# Fitting a minibinder to a charged site on an Actinomadura DUF3558 protein

This site mixes acidic side chains, arginines and exposed hydrophobic residues, so a binder has to cover greasy surface while accommodating charges of both signs. The target is a DUF3558 domain-containing protein from Actinomadura, possibly a single domain of it, and the binder has 63 residues. All structures and binding outcomes here are computed, not measured.

Target sequence: MSIMLRAFTAGIAVAALATGCKESASDVPTPPPADLRPVTDSVPYLCDLVPEQAWRQVTGLTASVNARWVNGPQADNGLCLADAAGLEAPLGIEWTYNDGERILGVQQRAWDDRGAHPIPKELGRGLAGVAQTAGGNPRPNFVVALFKCGKRKTLISIDFAPVVRGRDAVQDMVEFMRIAERRFGVVHGCTPG

Starting binder: SARLYYFLRHLIYIKGFDSFTVEPAKRIPDDPDGEWYRVEFSGEKGTSYYYIKNDEDFTVIKE

Unless marked otherwise, residues numbered up to 63 are the binder's and higher numbers are the target's. The binder starts with its first helix across a target sheet: Tyr6 and Phe7 cover Leu81, Val70 and Leu79, while Arg3 pairs with Asp83, and Arg9 with Glu94 and Asp159. A binder loop carrying Glu56, Asp57 and Phe58 lies by Arg68, Val70 and Asn71. Each round tests script-chosen replacements on the working design, the best so far, and only improvements are carried forward.

## Round 1: Tyr13Arg/Glu56Pro

Per the model, Tyr13Arg/Glu56Pro moves binding upward from the start. On the helix, Arg13 keeps tyrosine's packing on Ile103 and backbone hydrogen bond to Arg102, adding a salt bridge to Glu94 and a hydrogen bond to Ser157. In the loop, Pro56 still rests on Arg68 but gives up glutamate's salt bridge. Either replacement could be responsible, and both enter the working design.

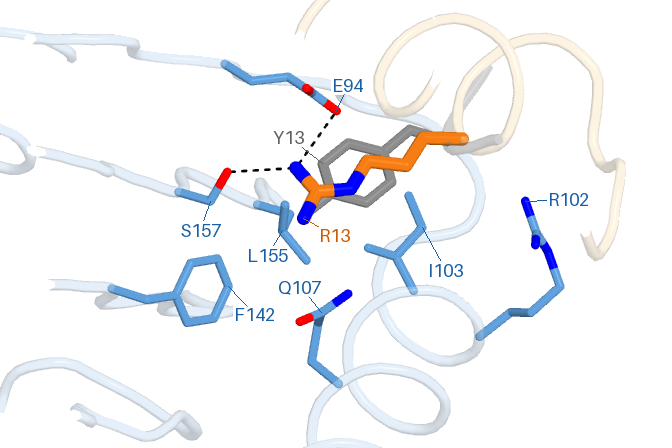
Tyr13Arg near target Glu94, Ile103 and Ser157, with the old side chain gray, the new one orange and target residues blue. In every panel, a dashed line is a polar contact in that particular model; the description keeps to bonds found in a majority of the models.

## Round 2: Tyr6Leu/Arg13Lys

As I read the prediction, Tyr6Leu/Arg13Lys is a loss for binding. Leu6 still touches Leu81 and Arg139, but lacks tyrosine's reach to Ala89 and Asp159 and its hydrogen bond to Arg139. Lys13 preserves the Glu94 salt bridge without the Ser157 bond. Both losses may contribute.

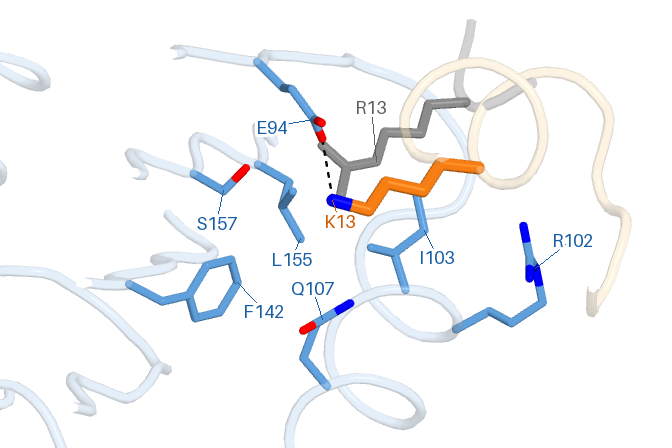
Arg13Lys with target Glu94, Arg102, Ile103 and Ser157.

## Round 3: Ala2Tyr/Tyr6Gly/Phe17Ile

Consider Ala2Tyr/Tyr6Gly/Phe17Ile, which is predicted to worsen binding greatly. The variant has no dependable placement, so its contacts cannot be read. Ala2 previously sat against Glu88, and loop residue Phe17 only grazed Arg102. Trading the broadly packed Tyr6 for helix-weakening glycine is a plausible cause, though not an isolated one.

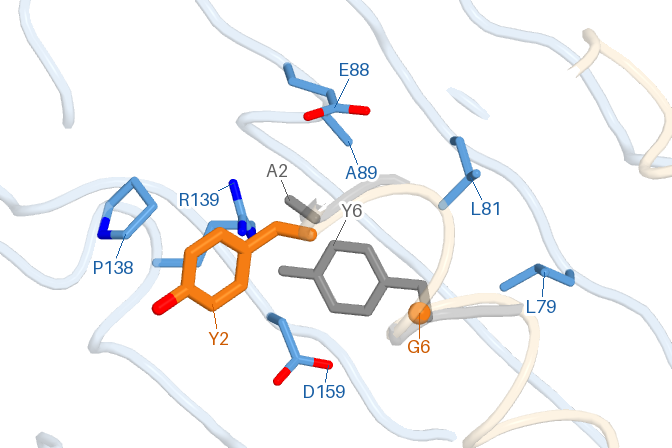
Ala2Tyr and Tyr6Gly laid onto the earlier pose, with target Leu81, Glu88 and Arg139.

## Round 4: Ser1Lys/Ala2Leu

Once Ser1Lys/Ala2Leu is in place, the binder is expected to hold the target more loosely. Ser1 and the Ala2 backbone both hydrogen-bonded to Glu88. Lys1 finds no lasting partner, and Leu2 merely packs on Glu88 and Pro138; Tyr6 also loses its Arg139 bond. The added packing apparently cannot repay the lost polar contacts.

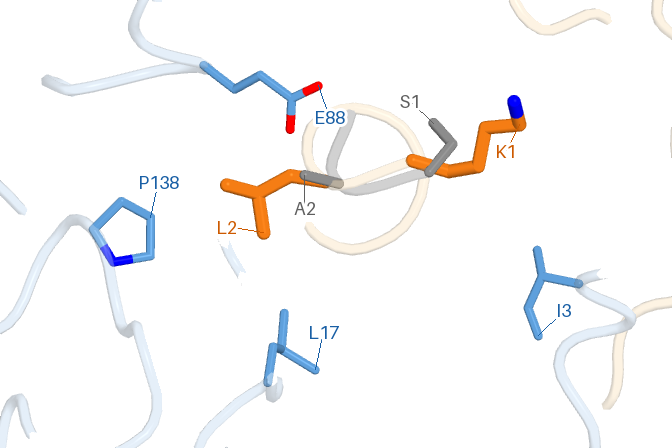
Ser1Lys/Ala2Leu with target Glu88 and Pro138, the old binder laid onto the new pose.

## Round 5: Arg13Asp

Swapped into the working design, Arg13Asp severely impairs predicted binding. A carboxylate now sits beside Glu94, in place of a salt bridge, and the Ser157 bond disappears. The binder shifts, separating Arg9 from Glu94 and Phe58 from Leu81. Charge repulsion is a reasonable inference for this particular background.

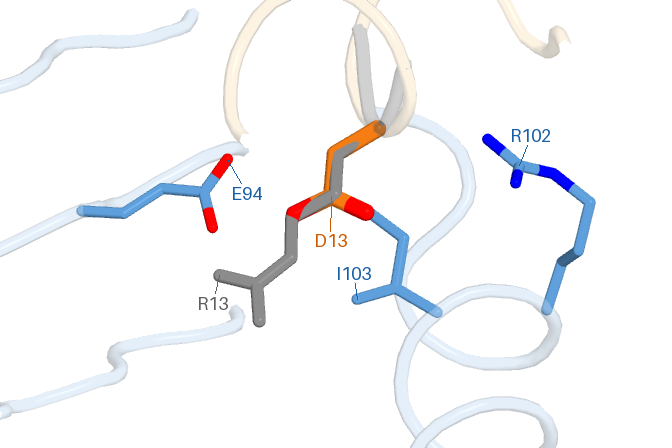
Arg13Asp with target Glu94, Arg102 and Ile103, the old binder laid onto the new pose.

## Round 6: Ile12Ala

Ile12Ala, applied to the working design, yields a tighter predicted binder. Neither side chain at this helix position does more than brush Arg102. Nearby, however, Phe17 gains a backbone hydrogen bond to Arg102, and Asp18 forms a salt bridge with it and packs on Val106. Pro56 and Asp57 lose some packing. Removing bulk may let the segment after the helix settle against the target. Ala12 is carried forward.

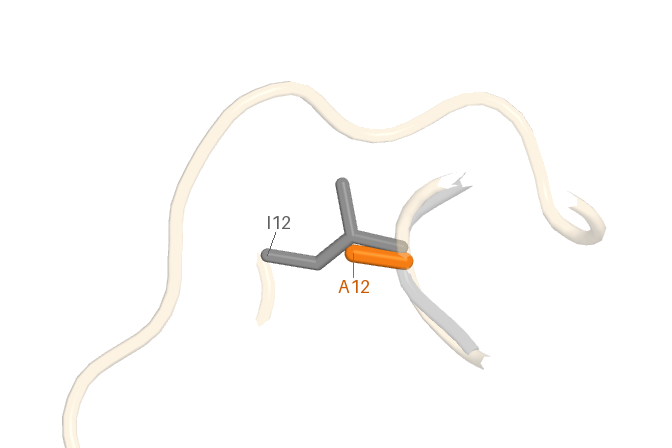
Ile12Ala, with no target residue close enough to be drawn.

## Round 7: Tyr6Asp

Per the model, Tyr6Asp sends binding steeply downward. Asp6 forms a salt bridge with Arg139 and still touches Leu81, but loses the ring's packing on Ala89, Arg139 and Asp159. Hydrogen bonds from the binder's first residues to Glu88 also vanish. A small charged group seems a poor substitute for broad aromatic coverage.

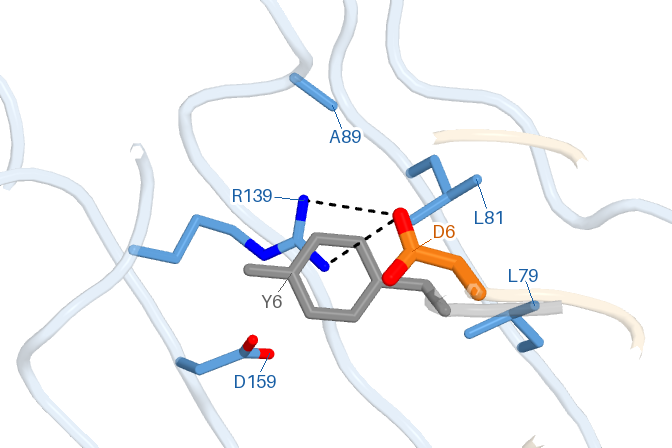
Tyr6Asp with target Leu81, Ala89, Arg139 and Asp159.

## Round 8: Ala2His/Asp18Glu

The way I see it, Ala2His/Asp18Glu is a predicted setback for binding. His2 keeps the backbone bond to Glu88, packs on Pro138 and hydrogen-bonds to Arg139. On the binder's first strand, the longer Glu18 loses aspartate's Arg102 salt bridge and Val106 packing. That loss may outweigh histidine's gains, but neither is tested separately.

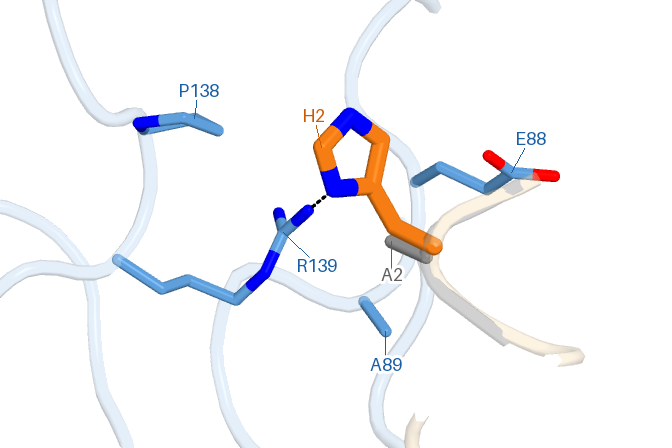
Ala2His with target Glu88, Pro138 and Arg139.

## Round 9: Tyr6Met/Arg9Lys/Arg13Lys

Consider Tyr6Met/Arg9Lys/Arg13Lys, which makes modelled binding far worse. Met6 packs widely but drops the Arg139 hydrogen bond. Lys9 loses arginine's salt bridges to Glu94 and Asp159, Lys13 loses the Ser157 bond, and the pose shifts. Conserving charge evidently need not conserve contacts, perhaps because lysine lacks arginine's broad hydrogen-bonding tip. The blame cannot be divided.

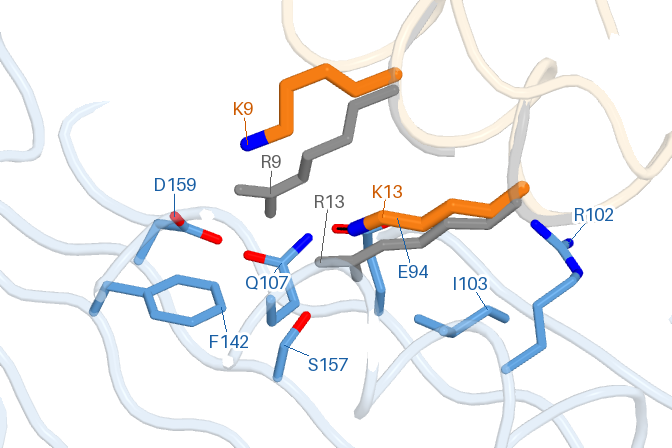
Arg9Lys and Arg13Lys with target Glu94, Ser157 and Asp159.

## Round 10: Ala2Arg/Phe7Tyr/Arg13Asp

Once Ala2Arg/Phe7Tyr/Arg13Asp is in place, the binder is expected to hold the target more tightly. Arg2 keeps the Glu88 backbone bond and packs on Ala89, while Tyr7 covers Val70 and Leu79 as phenylalanine did. Asp13 again faces the like charge of Glu94. Arg9 trades its Glu94 salt bridge for packing on Phe142, and Tyr6 leaves Arg139 and gains Gly92.

The contacts do not explain the contrast with round 5. Ala12, Arg2 and Tyr7 are all new since then, so the effect of Asp13 appears to depend on its background. All three replacements enter the working design.

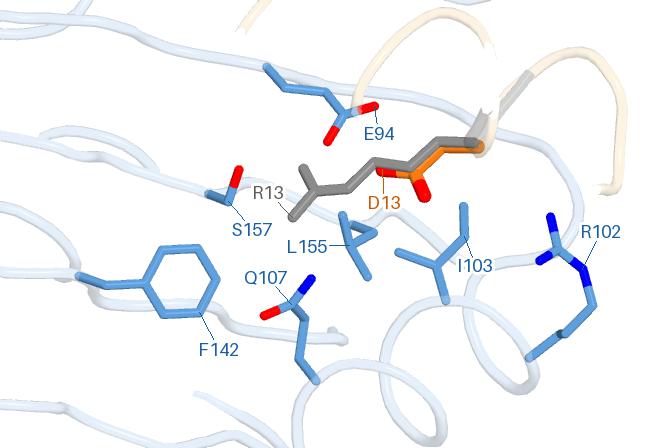
Arg13Asp with target Glu94, Arg102, Ile103 and Phe142.

## Round 11: Asp57Glu

Swapped into the working design, Asp57Glu weakens predicted binding. Asp57 made a salt bridge with Arg68 and a backbone hydrogen bond to Asn71, whereas Glu57 only skims Arg68. The charge is identical, so the extra methylene probably spoils the loop's fit.

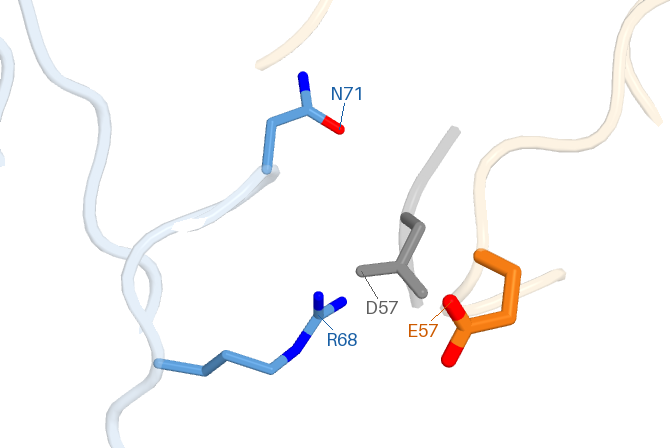
Asp57Glu with target Arg68 and Asn71.

## Round 12: Tyr7Val/His10Asn

Tyr7Val/His10Asn, applied to this binder, yields a much looser predicted binder, with no reliable pose. Tyr7 had covered Val70 and Leu79. At mid-helix, His10 had hydrogen-bonded to Asn77 and Glu94 while lying over Gly78 and Leu79. Asparagine may be too short for that role, and branched valine suits helices poorly, so either could contribute.

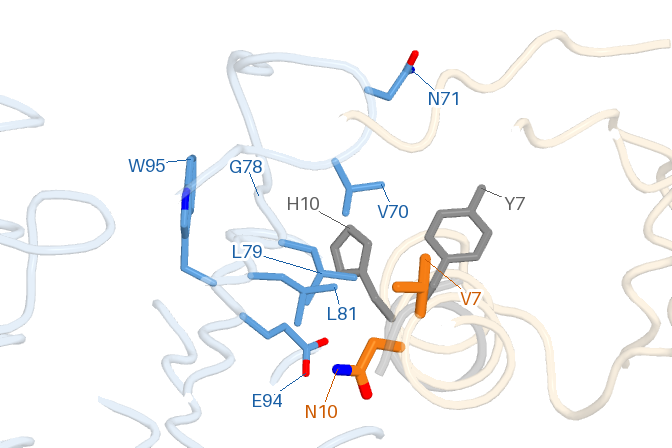
Tyr7Val/His10Asn with target Val70, Leu79 and Glu94.

## Round 13: Arg2Gln/Asp57Met

Per the model, Arg2Gln/Asp57Met moves binding sharply downward and leaves the binder's position uncertain. Gln2 removes a positive charge near Glu88, and Met57 cannot reproduce the Arg68 salt bridge. The latter fits round 11, although the two effects are not separated.

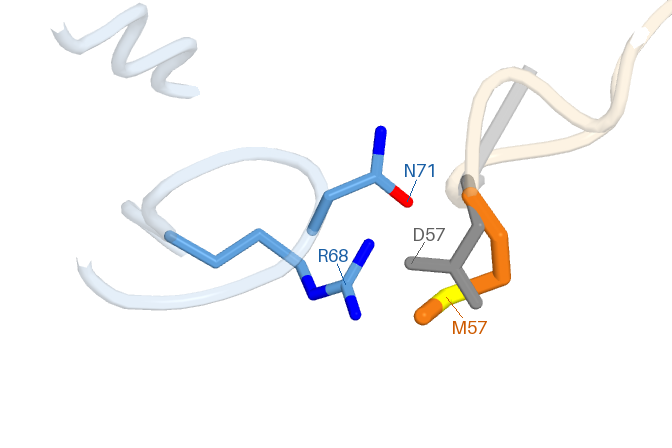
Asp57Met laid onto the earlier pose, with target Arg68 and Asn71.

## Round 14: Tyr7Ala

As I read the prediction, Tyr7Ala is essentially a non-event for binding. Ala7 gives up the ring's packing on Val70 and Leu79. Meanwhile Arg2 gains hydrogen bonds to the backbones of Glu88 and Pro138, and Arg3 packs on Asp83, which may compensate. The ring looks dispensable, pointing suspicion for round 12 toward His10Asn without clearing valine. The working design keeps Tyr7.

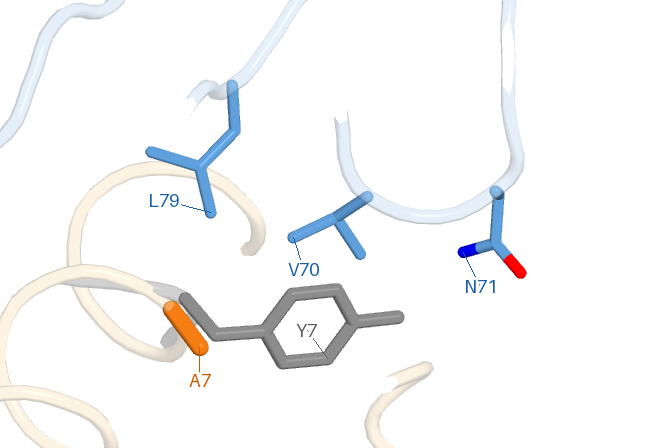
Tyr7Ala with target Val70, Asn71 and Leu79.

## Round 15: Arg3Tyr/Asp57Val

Consider Arg3Tyr/Asp57Val, which is predicted to damage binding badly. No trustworthy pose emerges. Arg3 had packed on Leu81 and Glu88 while pairing with Asp83, and Asp57 had paired with Arg68. Neither neutral replacement can form a salt bridge, so helix and loop may each lose an anchor.

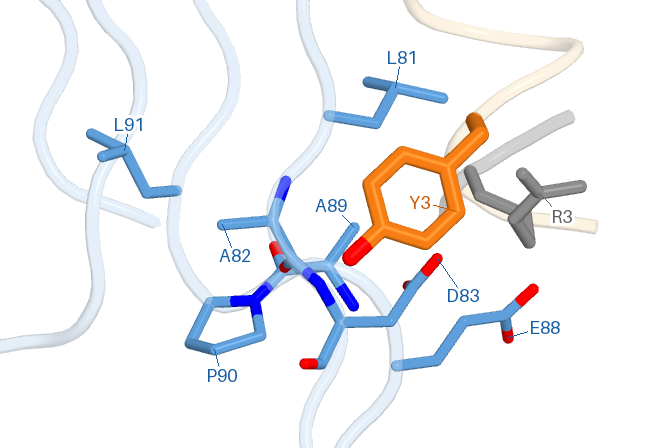
Arg3Tyr laid onto the earlier pose, with target Leu81, Asp83 and Glu88.

## Round 16: Asp13Lys

Once Asp13Lys is in place, the modelled binder holds the target far more loosely. Lys13 turns the like-charge contact with Glu94 into a salt bridge, and Arg9 regains its own. Yet the pose shifts: Tyr6 leaves Gly92 and Asp159 for Arg139, and Arg9 leaves Phe142. Better local charge pairing may come at the expense of the helix's overall seating.

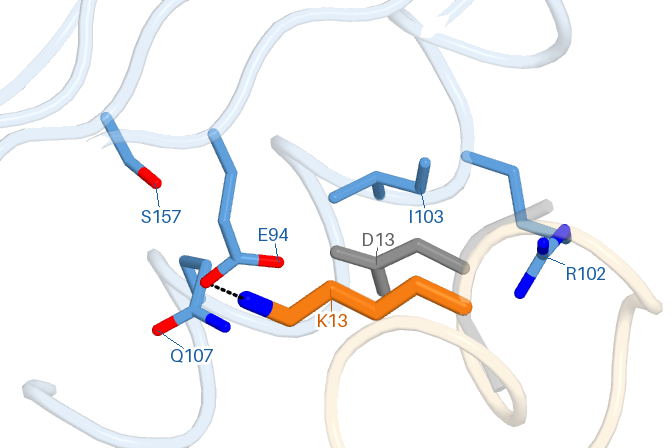
Asp13Lys with target Glu94, Arg102 and Ile103.

## Round 17: Phe17Tyr

Swapped into the working design, Phe17Tyr lowers predicted binding. The backbone bond to Arg102 survives, and the hydroxyl finds no target partner. Asp57 loses its backbone bond to Asn71, but nothing local explains the decline.

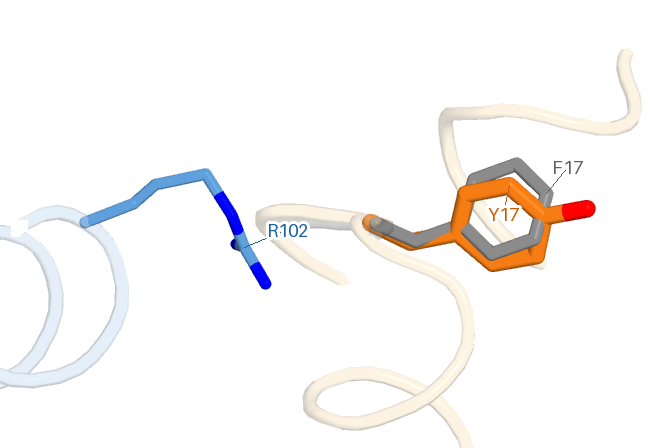
Phe17Tyr with target Arg102.

## Round 18: Arg2Ala/Tyr7Phe/Asp13Tyr

Arg2Ala/Tyr7Phe/Asp13Tyr, applied to the working design, yields a looser predicted binder. Ala2 packs on Glu88 rather than Ala89, and Phe7 matches tyrosine's contacts. Tyr13 removes the like charge, packs on Val106 and hydrogen-bonds to Gln107. As in round 16, Tyr6 returns to Arg139 and Arg9 trades Phe142 for Glu94. That arrangement may be less favorable, though no single replacement can be blamed.

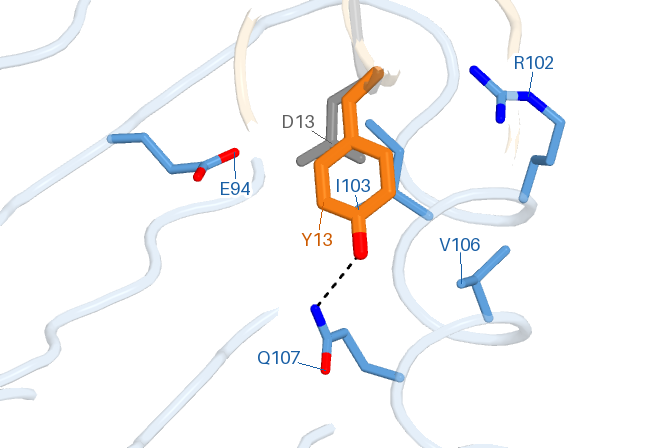
Asp13Tyr with target Glu94, Ile103, Val106 and Gln107.

## The resulting design

The best design is the round 10 variant, which differs from the start by Ala2Arg/Phe7Tyr/Ile12Ala/Tyr13Asp/Glu56Pro. Its predicted binding is far better, and its interface is modelled with confidence.

Final binder: SRRLYYYLRHLADIKGFDSFTVEPAKRIPDDPDGEWYRVEFSGEKGTSYYYIKNDPDFTVIKE

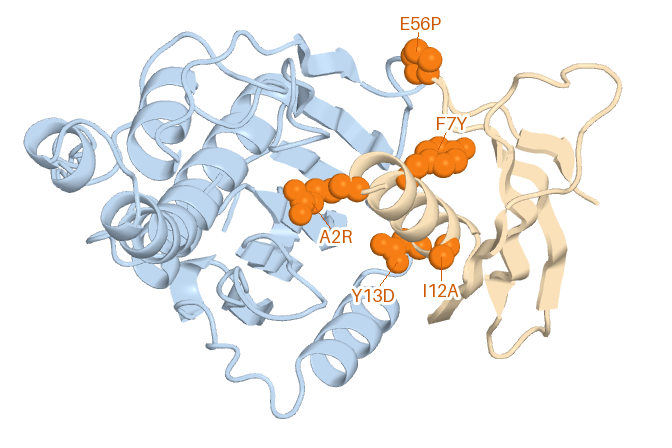
The whole final complex, with the target pale blue, the binder pale orange and side chains that differ from the start as orange spheres.

## What this target wants

The predictions favor a helix that combines aromatic packing with well-placed polar groups. Tyr6 covers Leu81 and Ala89, Arg3 pairs with Asp83, Arg9 with Asp159, and His10 links Asn77 to Glu94. Ser1 and the backbone of position 2 hold Glu88. Every variant disturbing Ser1, Arg3, Tyr6, Arg9 or His10 fares worse, though only Tyr6 is tested alone.

On the flanks, they favor short acids against the target's arginines: Asp57 at Arg68 and, less certainly, Asp18 at Arg102. Alanine is preferred to isoleucine at position 12, and phenylalanine to tyrosine at 17. Position 7 tolerates losing its ring.

Position 13 depends on context: aspartate is disfavored in one background, yet clearly beats lysine alongside Arg2, Tyr7 and Ala12. The predictions argue against shrinking Tyr6, lengthening or neutralizing Asp57, and assuming that an added salt bridge helps without checking how the rest of the helix sits.